A leucine flanked by arginines, an aspartate and a methionine marks a helical patch on bacterial large ribosomal subunit protein uL22, where hydrophobic and charged side chains lie close together. This protein is the target for a 67-residue minibinder. All structures and effects on binding described here come from computation, not measurement.

Target sequence: MEAKAIAKGLRLSPIRARLVADMIRGKSVQEALTILNNVNNKSARLTKKVLDSAIANAVNNNGADAATLYVKEARVDAGPVMKRHFFDSRSHIGHRDHRTSHIVIVVATKN

Starting binder sequence: SSIDDEGTDRLLALLTRLRRAGATPAEIQAAVQRLLDEMPQSHFLRSFAEALPSGNYETILDAVRDQ

This is the structural model for those sequences.
Amino acid sequence: MEAKAIAKGLRLSPIRARLVADMIRGKSVQEALTILNNVNNKSARLTKKVLDSAIANAVNNNGADAATLYVKEARVDAGPVMKRHFFDSRSHIGHRDHRTSHIVIVVATKN
Amino acid sequence: SSIDDEGTDRLLALLTRLRRAGATPAEIQAAVQRLLDEMPQSHFLRSFAEALPSGNYETILDAVRDQ
Repeated sequence: MEAKAIAKGLRLSPIRARLVADMIRGKSVQEALTILNNVNNKSARLTKKVLDSAIANAVNNNGADAATLYVKEARVDAGPVMKRHFFDSRSHIGHRDHRTSHIVIVVATKN
Repeated sequence: SSIDDEGTDRLLALLTRLRRAGATPAEIQAAVQRLLDEMPQSHFLRSFAEALPSGNYETILDAVRDQ
């Protein structure tokens, strides 16, 4: 039994989000939640929301016991790059990350 | 916290340099451990260092290649 959740178009760098996804892949959902709660950054917060949705899908739709769930897949796909053209830009000294990400999380029961 | 944000930034910079240098898995693990020793309060770095031996680091290196 498995359940999936996806969040698309998140205002996150795919590279930064993948670091977080790699930490939780293969972990029980309890261990994954502990990791995400201890890491205080945007990537962890948004990844946790997607994980929470996948858990809820497994529990509410499939009747799974959350204690038996593990993160079978945690994948980050690059979303569209936001192309912005500002004529009111003062200088090109700095730049901001315009990347978007899709976060896919699959939870499953384990024996 | 700003400690975990800094840990993330420094790890990403480190991994980018290591990928360009063609670092081996052992070199990557050692370098991450050194970074953790410099930032022992970072739960992110500790969690990342613990996950690295699982073999998932190659996915991370591929991600930084797309920079």

Each variant is built on the working design, the best so far, and compared with it. The starting binder, which has no reliably modelled position on the target, is the first to fill that role.

## Variant 1: D9I

D9I, in binder helix 1, is predicted to be deleterious. It exchanges a carboxylate for a branched hydrocarbon. The binder cannot be placed with confidence either before or after the edit, so there are no contacts to explain the result. D9 stays.

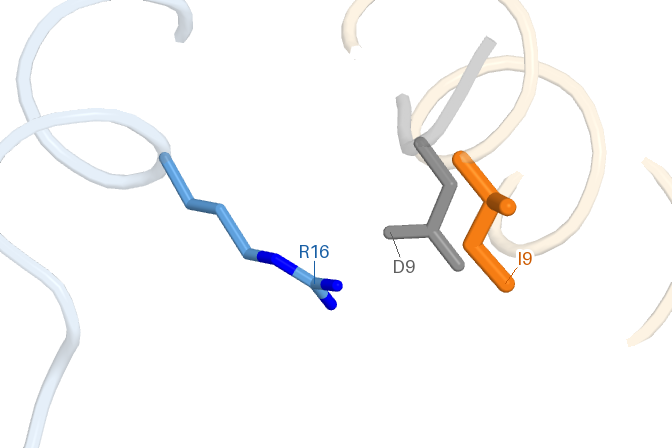
D9I is shown with target R16, with the old side chain in gray, the new one in orange and the target residue in blue. Only one of the repeated predictions is pictured each time, with dashes for its possible hydrogen bonds; the text goes by what most predictions agree on, which may be fewer bonds.

## Variant 2: L12I

L12I, also in helix 1, is predicted to be strongly beneficial. The binder now takes up a defined position, with I12 resting against target I15 and L19. Leucine and isoleucine are the same size, so the gain probably comes from shape: branching closer to the backbone may suit this hydrophobic patch better. The variant becomes the working design.

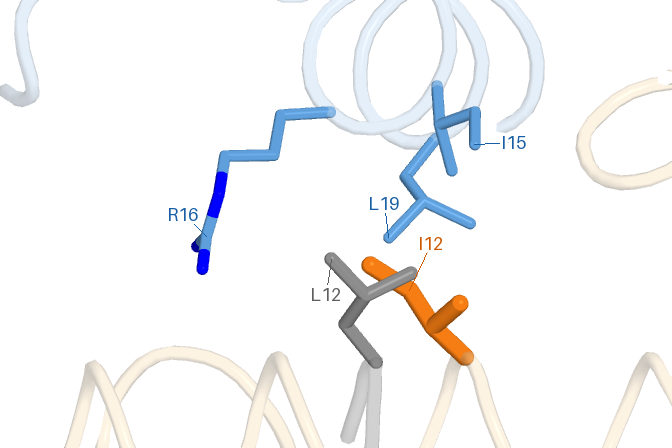
L12I is shown with target I15, R16 and L19.

## Variant 3: T8S, S47L and A51V

Together, T8S in helix 1 and S47L and A51V in helix 3 are predicted to be severely damaging. In the working design, T8 lies against target R16, and S47 grazes target M23, N38 and V39. Binder A51 meets target M23 and has a backbone hydrogen bond with target K27. The variant has no dependable binding mode. Larger side chains may crowd helix 3 away from the target, but the effects of the edits cannot be separated.

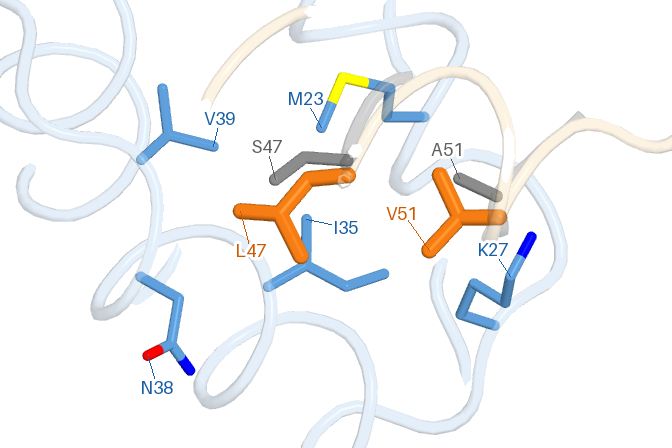
S47L and A51V are shown with target M23, K27, I35, N38 and V39.

## Variant 4: T59D

The prediction for T59D, in helix 4, is deleterious. T59 only brushes target D22 and R25. The aspartate forms a salt bridge with R25 but also brings its negative charge close to D22. Repulsion plausibly outweighs the new attraction, and the threonine is kept.

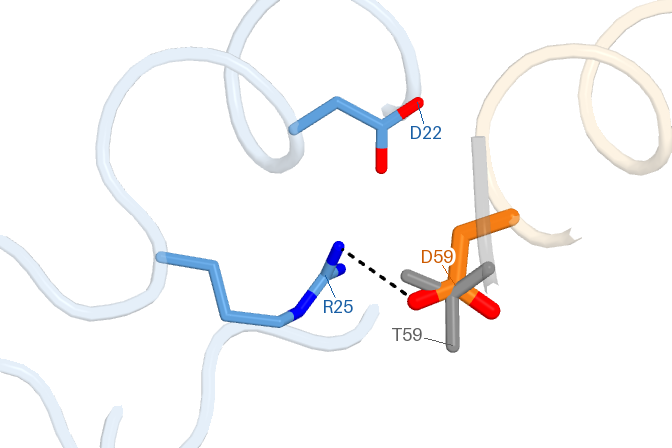
T59D is shown with target D22 and R25.

## Variant 5: F48L

In helix 3, F48L is predicted to be highly damaging. The phenylalanine ring lies across target L19 and M23, and with leucine the binder loses its defined position. Hydrophobic character alone seems insufficient here, perhaps because leucine lacks the reach and broad face of a ring.

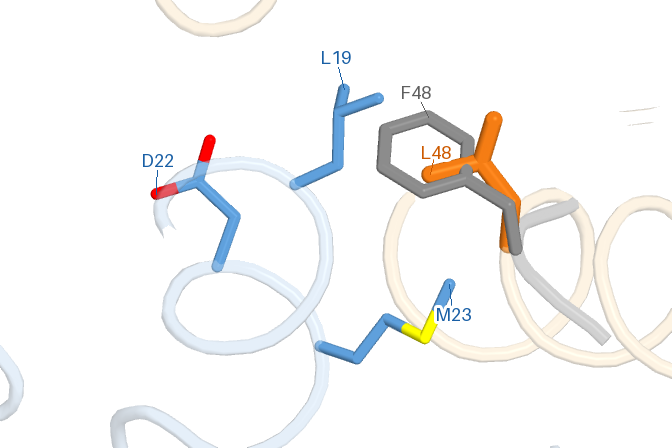
F48L is shown with target L19, D22 and M23.

## Variant 6: D9P, F48Y and D66G

The combination of D9P, F48Y and D66G is predicted to be strongly deleterious. Beforehand, D9 forms a salt bridge with target R16, loop residue D66 forms one with target R18, and F48 covers target L19 and M23. Afterward, no reliable complex emerges. Both carboxylates are gone and proline may distort helix 1, but the joint result does not show what any edit does alone.

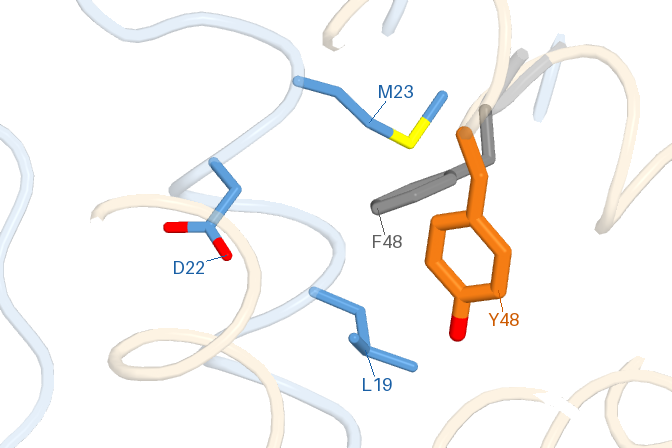
F48Y is shown with target L19, D22 and M23, with the variant laid onto the earlier design's pose.

## Variant 7: H43L, A51M and G55W

H43L and A51M in helix 3, made with G55W in the following loop, are predicted to be very damaging. H43 hydrogen-bonds to the backbone of target N38, A51 contacts target M23 and K27, and G55 has no consistent partner. The variant's placement is uncertain. A lost hydrogen bond, added bulk or a less flexible loop could each contribute.

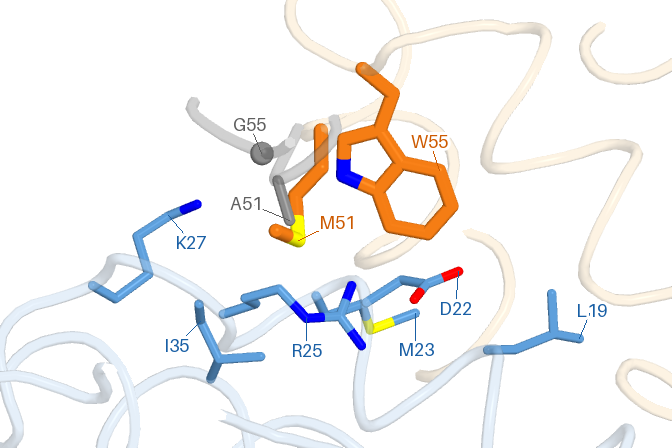
A51M and G55W are shown with target L19, D22, M23, R25, K27 and I35.

## Variant 8: D62L

A large deleterious effect is predicted for D62L, in helix 4. The aspartate makes only glancing contact with target R18, and the leucine makes no persistent contact at all. So small a change in contacts does not explain the size of the effect, although a negative charge near R18 may help at a distance.

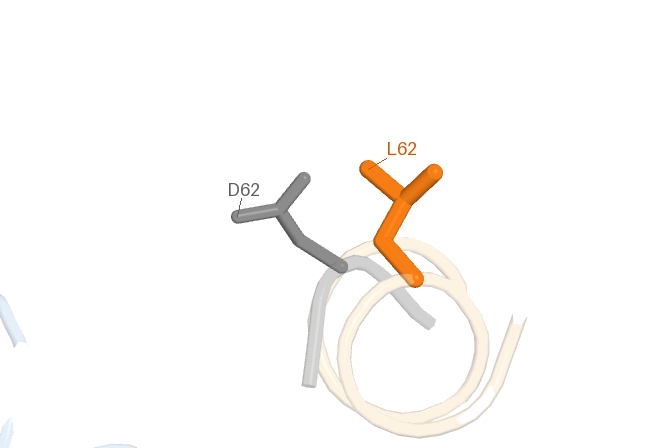
D62L is shown with no target residue close enough to be drawn.

## Variant 9: L11F

L11F, in helix 1, is predicted to be severely damaging. L11 sits against target L19, whereas the phenylalanine variant finds no clear position. Binder I12 and F48 also gather around that target leucine, which may leave too little room for a rigid ring at position 11.

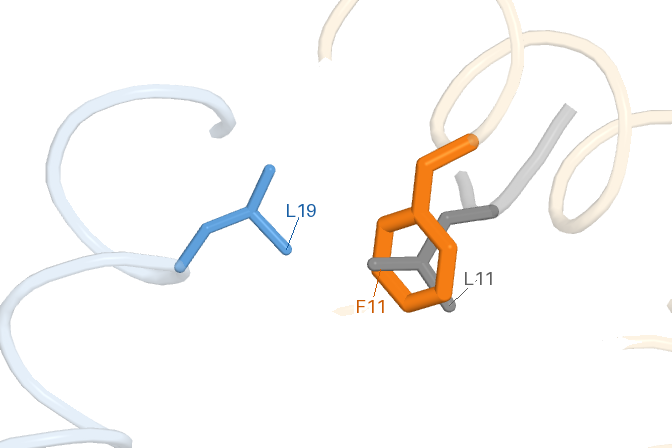
L11F is shown with target L19.

## Variant 10: D9K, A63M and D66E

As a set, D9K, A63M and D66E are predicted to be strongly deleterious. In the working design, D9 pairs with target R16, while A63 in helix 4 leans on target R18 and D66 pairs with its charge. The variant cannot be placed reliably. Lysine facing arginine is a plausible cause, though the bulkier methionine and longer glutamate may share the blame.

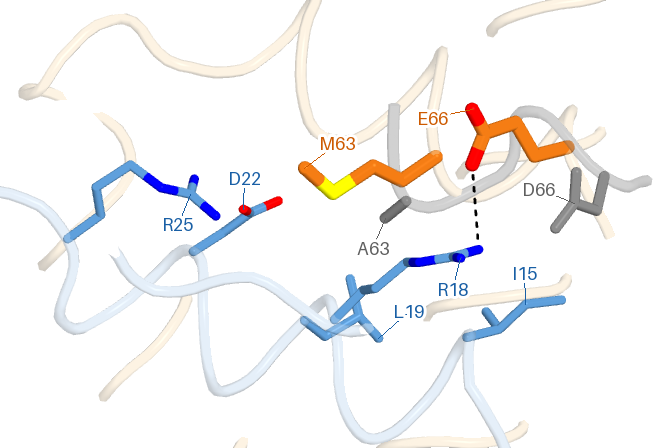
A63M and D66E are shown with target I15, R18, L19, D22 and R25.

## Variant 11: I12L, L15W and F48L

Combining I12L, L15W and F48L is predicted to be highly damaging. All three binder positions border target L19: I12 and F48 press against it, and L15 in helix 1 just reaches it. The defined binding mode disappears. Leucine has already fared much worse at both positions 12 and 48, so this variant says little about the tryptophan.

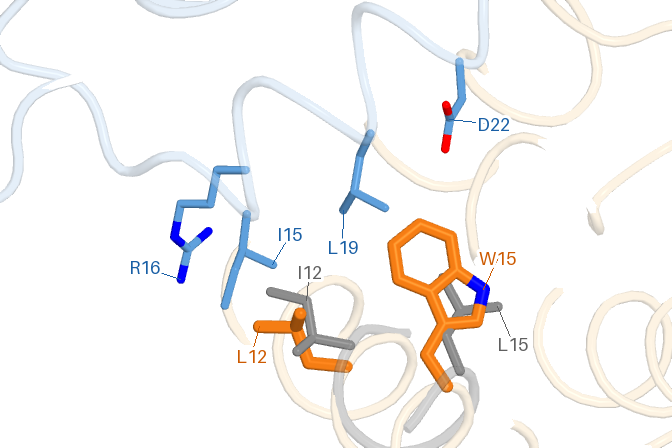
I12L and L15W are shown with target I15, R16, L19 and D22, with the variant laid onto the earlier design's pose.

## Variant 12: D66K

D66K, near the binder's C terminus, is predicted to be strongly deleterious. The salt bridge with target R18 gives way to packing and a backbone hydrogen bond with the same residue. Elsewhere, binder D4 gains packing against target N40 and a hydrogen bond to its backbone, and binder I12 reaches target R16. These additions apparently cannot make up for turning an attractive charge into a repulsive one.

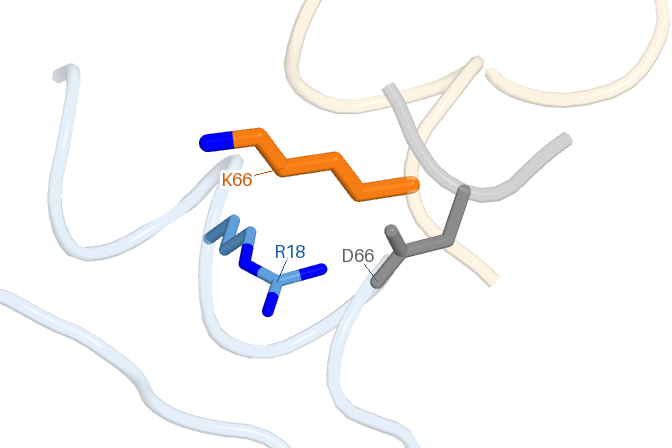
D66K is shown with target R18.

## Variant 13: F44Y

F44Y, in helix 3, is predicted to be very damaging. F44 nestles against target L19 and V39, while the tyrosine keeps V39 but trades L19 for M23. Binder F48 also loses its contact with L19, although I12 gains one with target R16. The added hydroxyl may fit poorly in this nonpolar spot, shifting both rings off the target leucine.

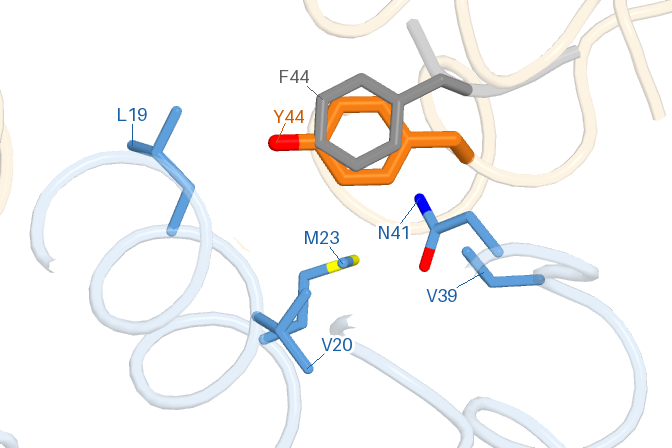
F44Y is shown with target L19, V20, M23, V39 and N41.

## Variant 14: F48I

For F48I, the predicted effect is strongly deleterious. With the ring that covers target L19 and M23 removed, the binder again has no settled position. Isoleucine and leucine behave alike here, which supports the inference that position 48 needs an aromatic surface.

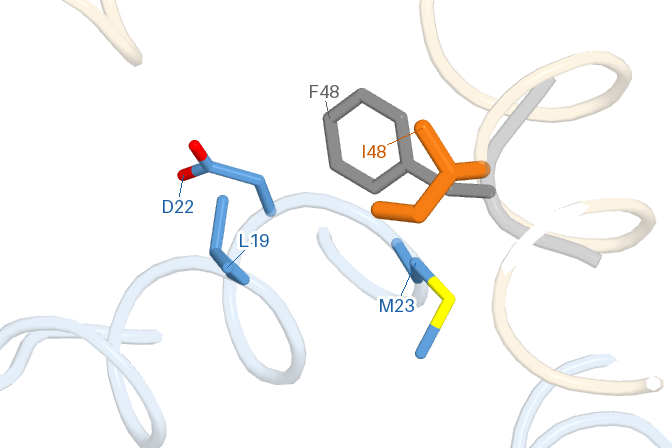
F48I is shown with target L19, D22 and M23.

## Variant 15: F48Y

On its own, F48Y is predicted to be highly advantageous. Tyrosine preserves the packing against target L19 and M23. Elsewhere, binder H43 gains a hydrogen bond to target N38, and binder A63 gains a backbone hydrogen bond with target R18. The hydroxyl has no identified partner, so it may act by subtly reseating the binder. In variant 6, the accompanying edits evidently mask this benefit. F48Y joins L12I in the working design.

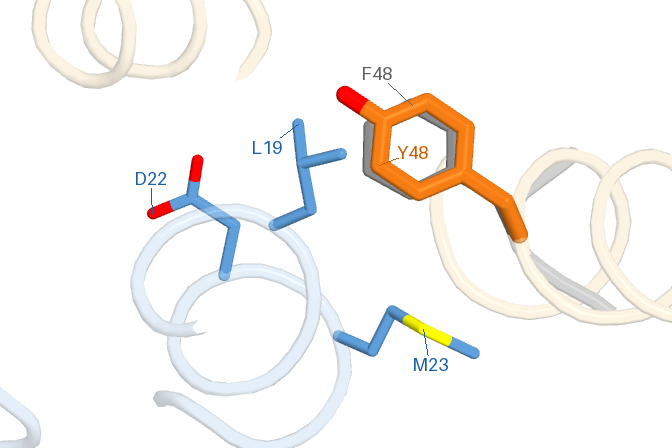
F48Y is shown with target L19, D22 and M23.

## Variant 16: P25K, H43G and G55I

P25K, H43G and G55I are jointly predicted to be beneficial. Position 25, in helix 2, has no lasting target contact with either side chain. Glycine at 43 gives up the histidine's hydrogen bonding and only skims target N38 and V39, while I55 brings the loop against target D22.

Binder D4 now meets target N40 and hydrogen-bonds to its backbone, and binder F44 extends to target M23. The hydrogen bond from binder S47 to target N38 is lost, as are the backbone hydrogen bonds of A51 with target K27 and A63 with target R18. Added packing may outweigh these losses, but no single edit can be credited. All three are carried forward.

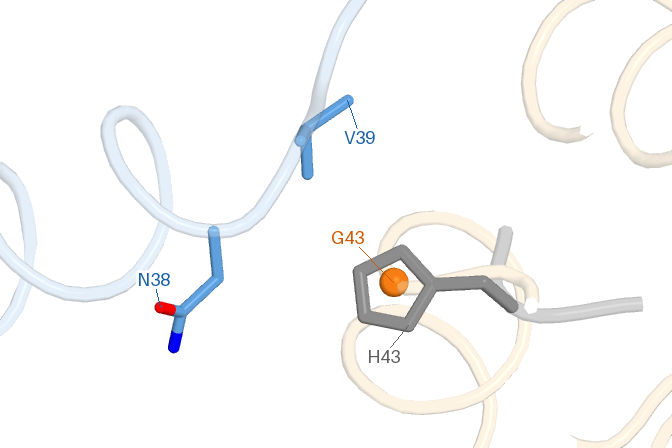
H43G is shown with target N38 and V39.

## Variant 17: S47F

S47F, in helix 3, is predicted to be neutral. The serine lightly touches target M23, I35, N38 and V39, and the phenylalanine settles against I35 and N38. There appears to be room for a ring, but the extra packing brings no clear advantage, and the working design keeps S47.

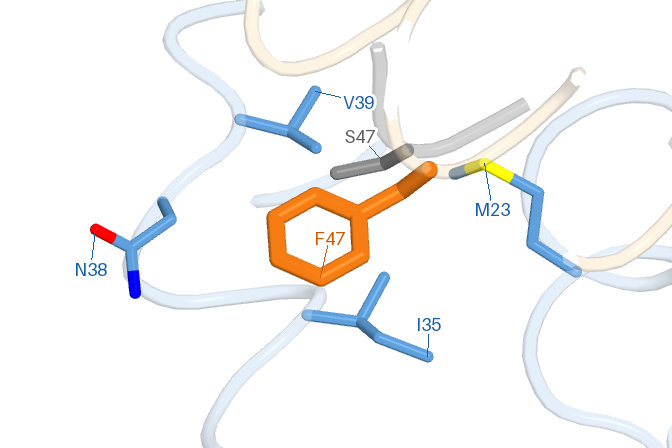
S47F is shown with target M23, I35, N38 and V39.

## The final design and the target's preferences

The best design is variant 16, which carries L12I, P25K, H43G, F48Y and G55I. It is predicted to be far better than the start, and its interface is modelled with confidence.

Final binder sequence: SSIDDEGTDRLIALLTRLRRAGATKAEIQAAVQRLLDEMPQSGFLRSYAEALPSINYETILDAVRDQ

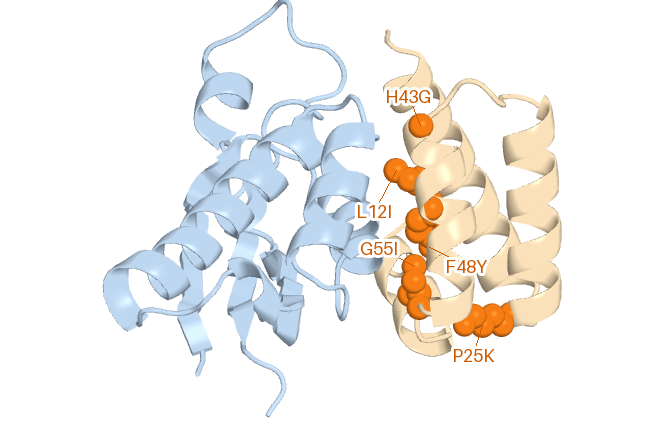
The whole final complex is shown with the target in pale blue, the binder in pale orange and the side chains that differ from the start as orange spheres.

The predictions favor a closely fitted hydrophobic cover for target L19 and its neighbors I15, M23 and V39. On the binder, this means leucine at 11, isoleucine at 12, phenylalanine at 44 and an aromatic ring, preferably tyrosine, at 48, with A51 resting on target M23. Similar side chains are not interchangeable, since the hydroxyl favored at 48 is strongly disfavored at 44.

Around this core, the predictions favor acidic residues facing the target's arginines: D9 by R16, and D62 and D66 by R18. The rim is completed by binder D4 on target N40, T8 on target R16, I55 on target D22 and Q67 on target I15, though none of these is tested alone. Position 47 accepts either serine or phenylalanine.

The changes to avoid, by these predictions, are leucine at 12, an aliphatic side chain at 48, a ring at 11, tyrosine at 44, loss or reversal of the negative charges near target R16 and R18, and an acid at 59, close to the target's own D22.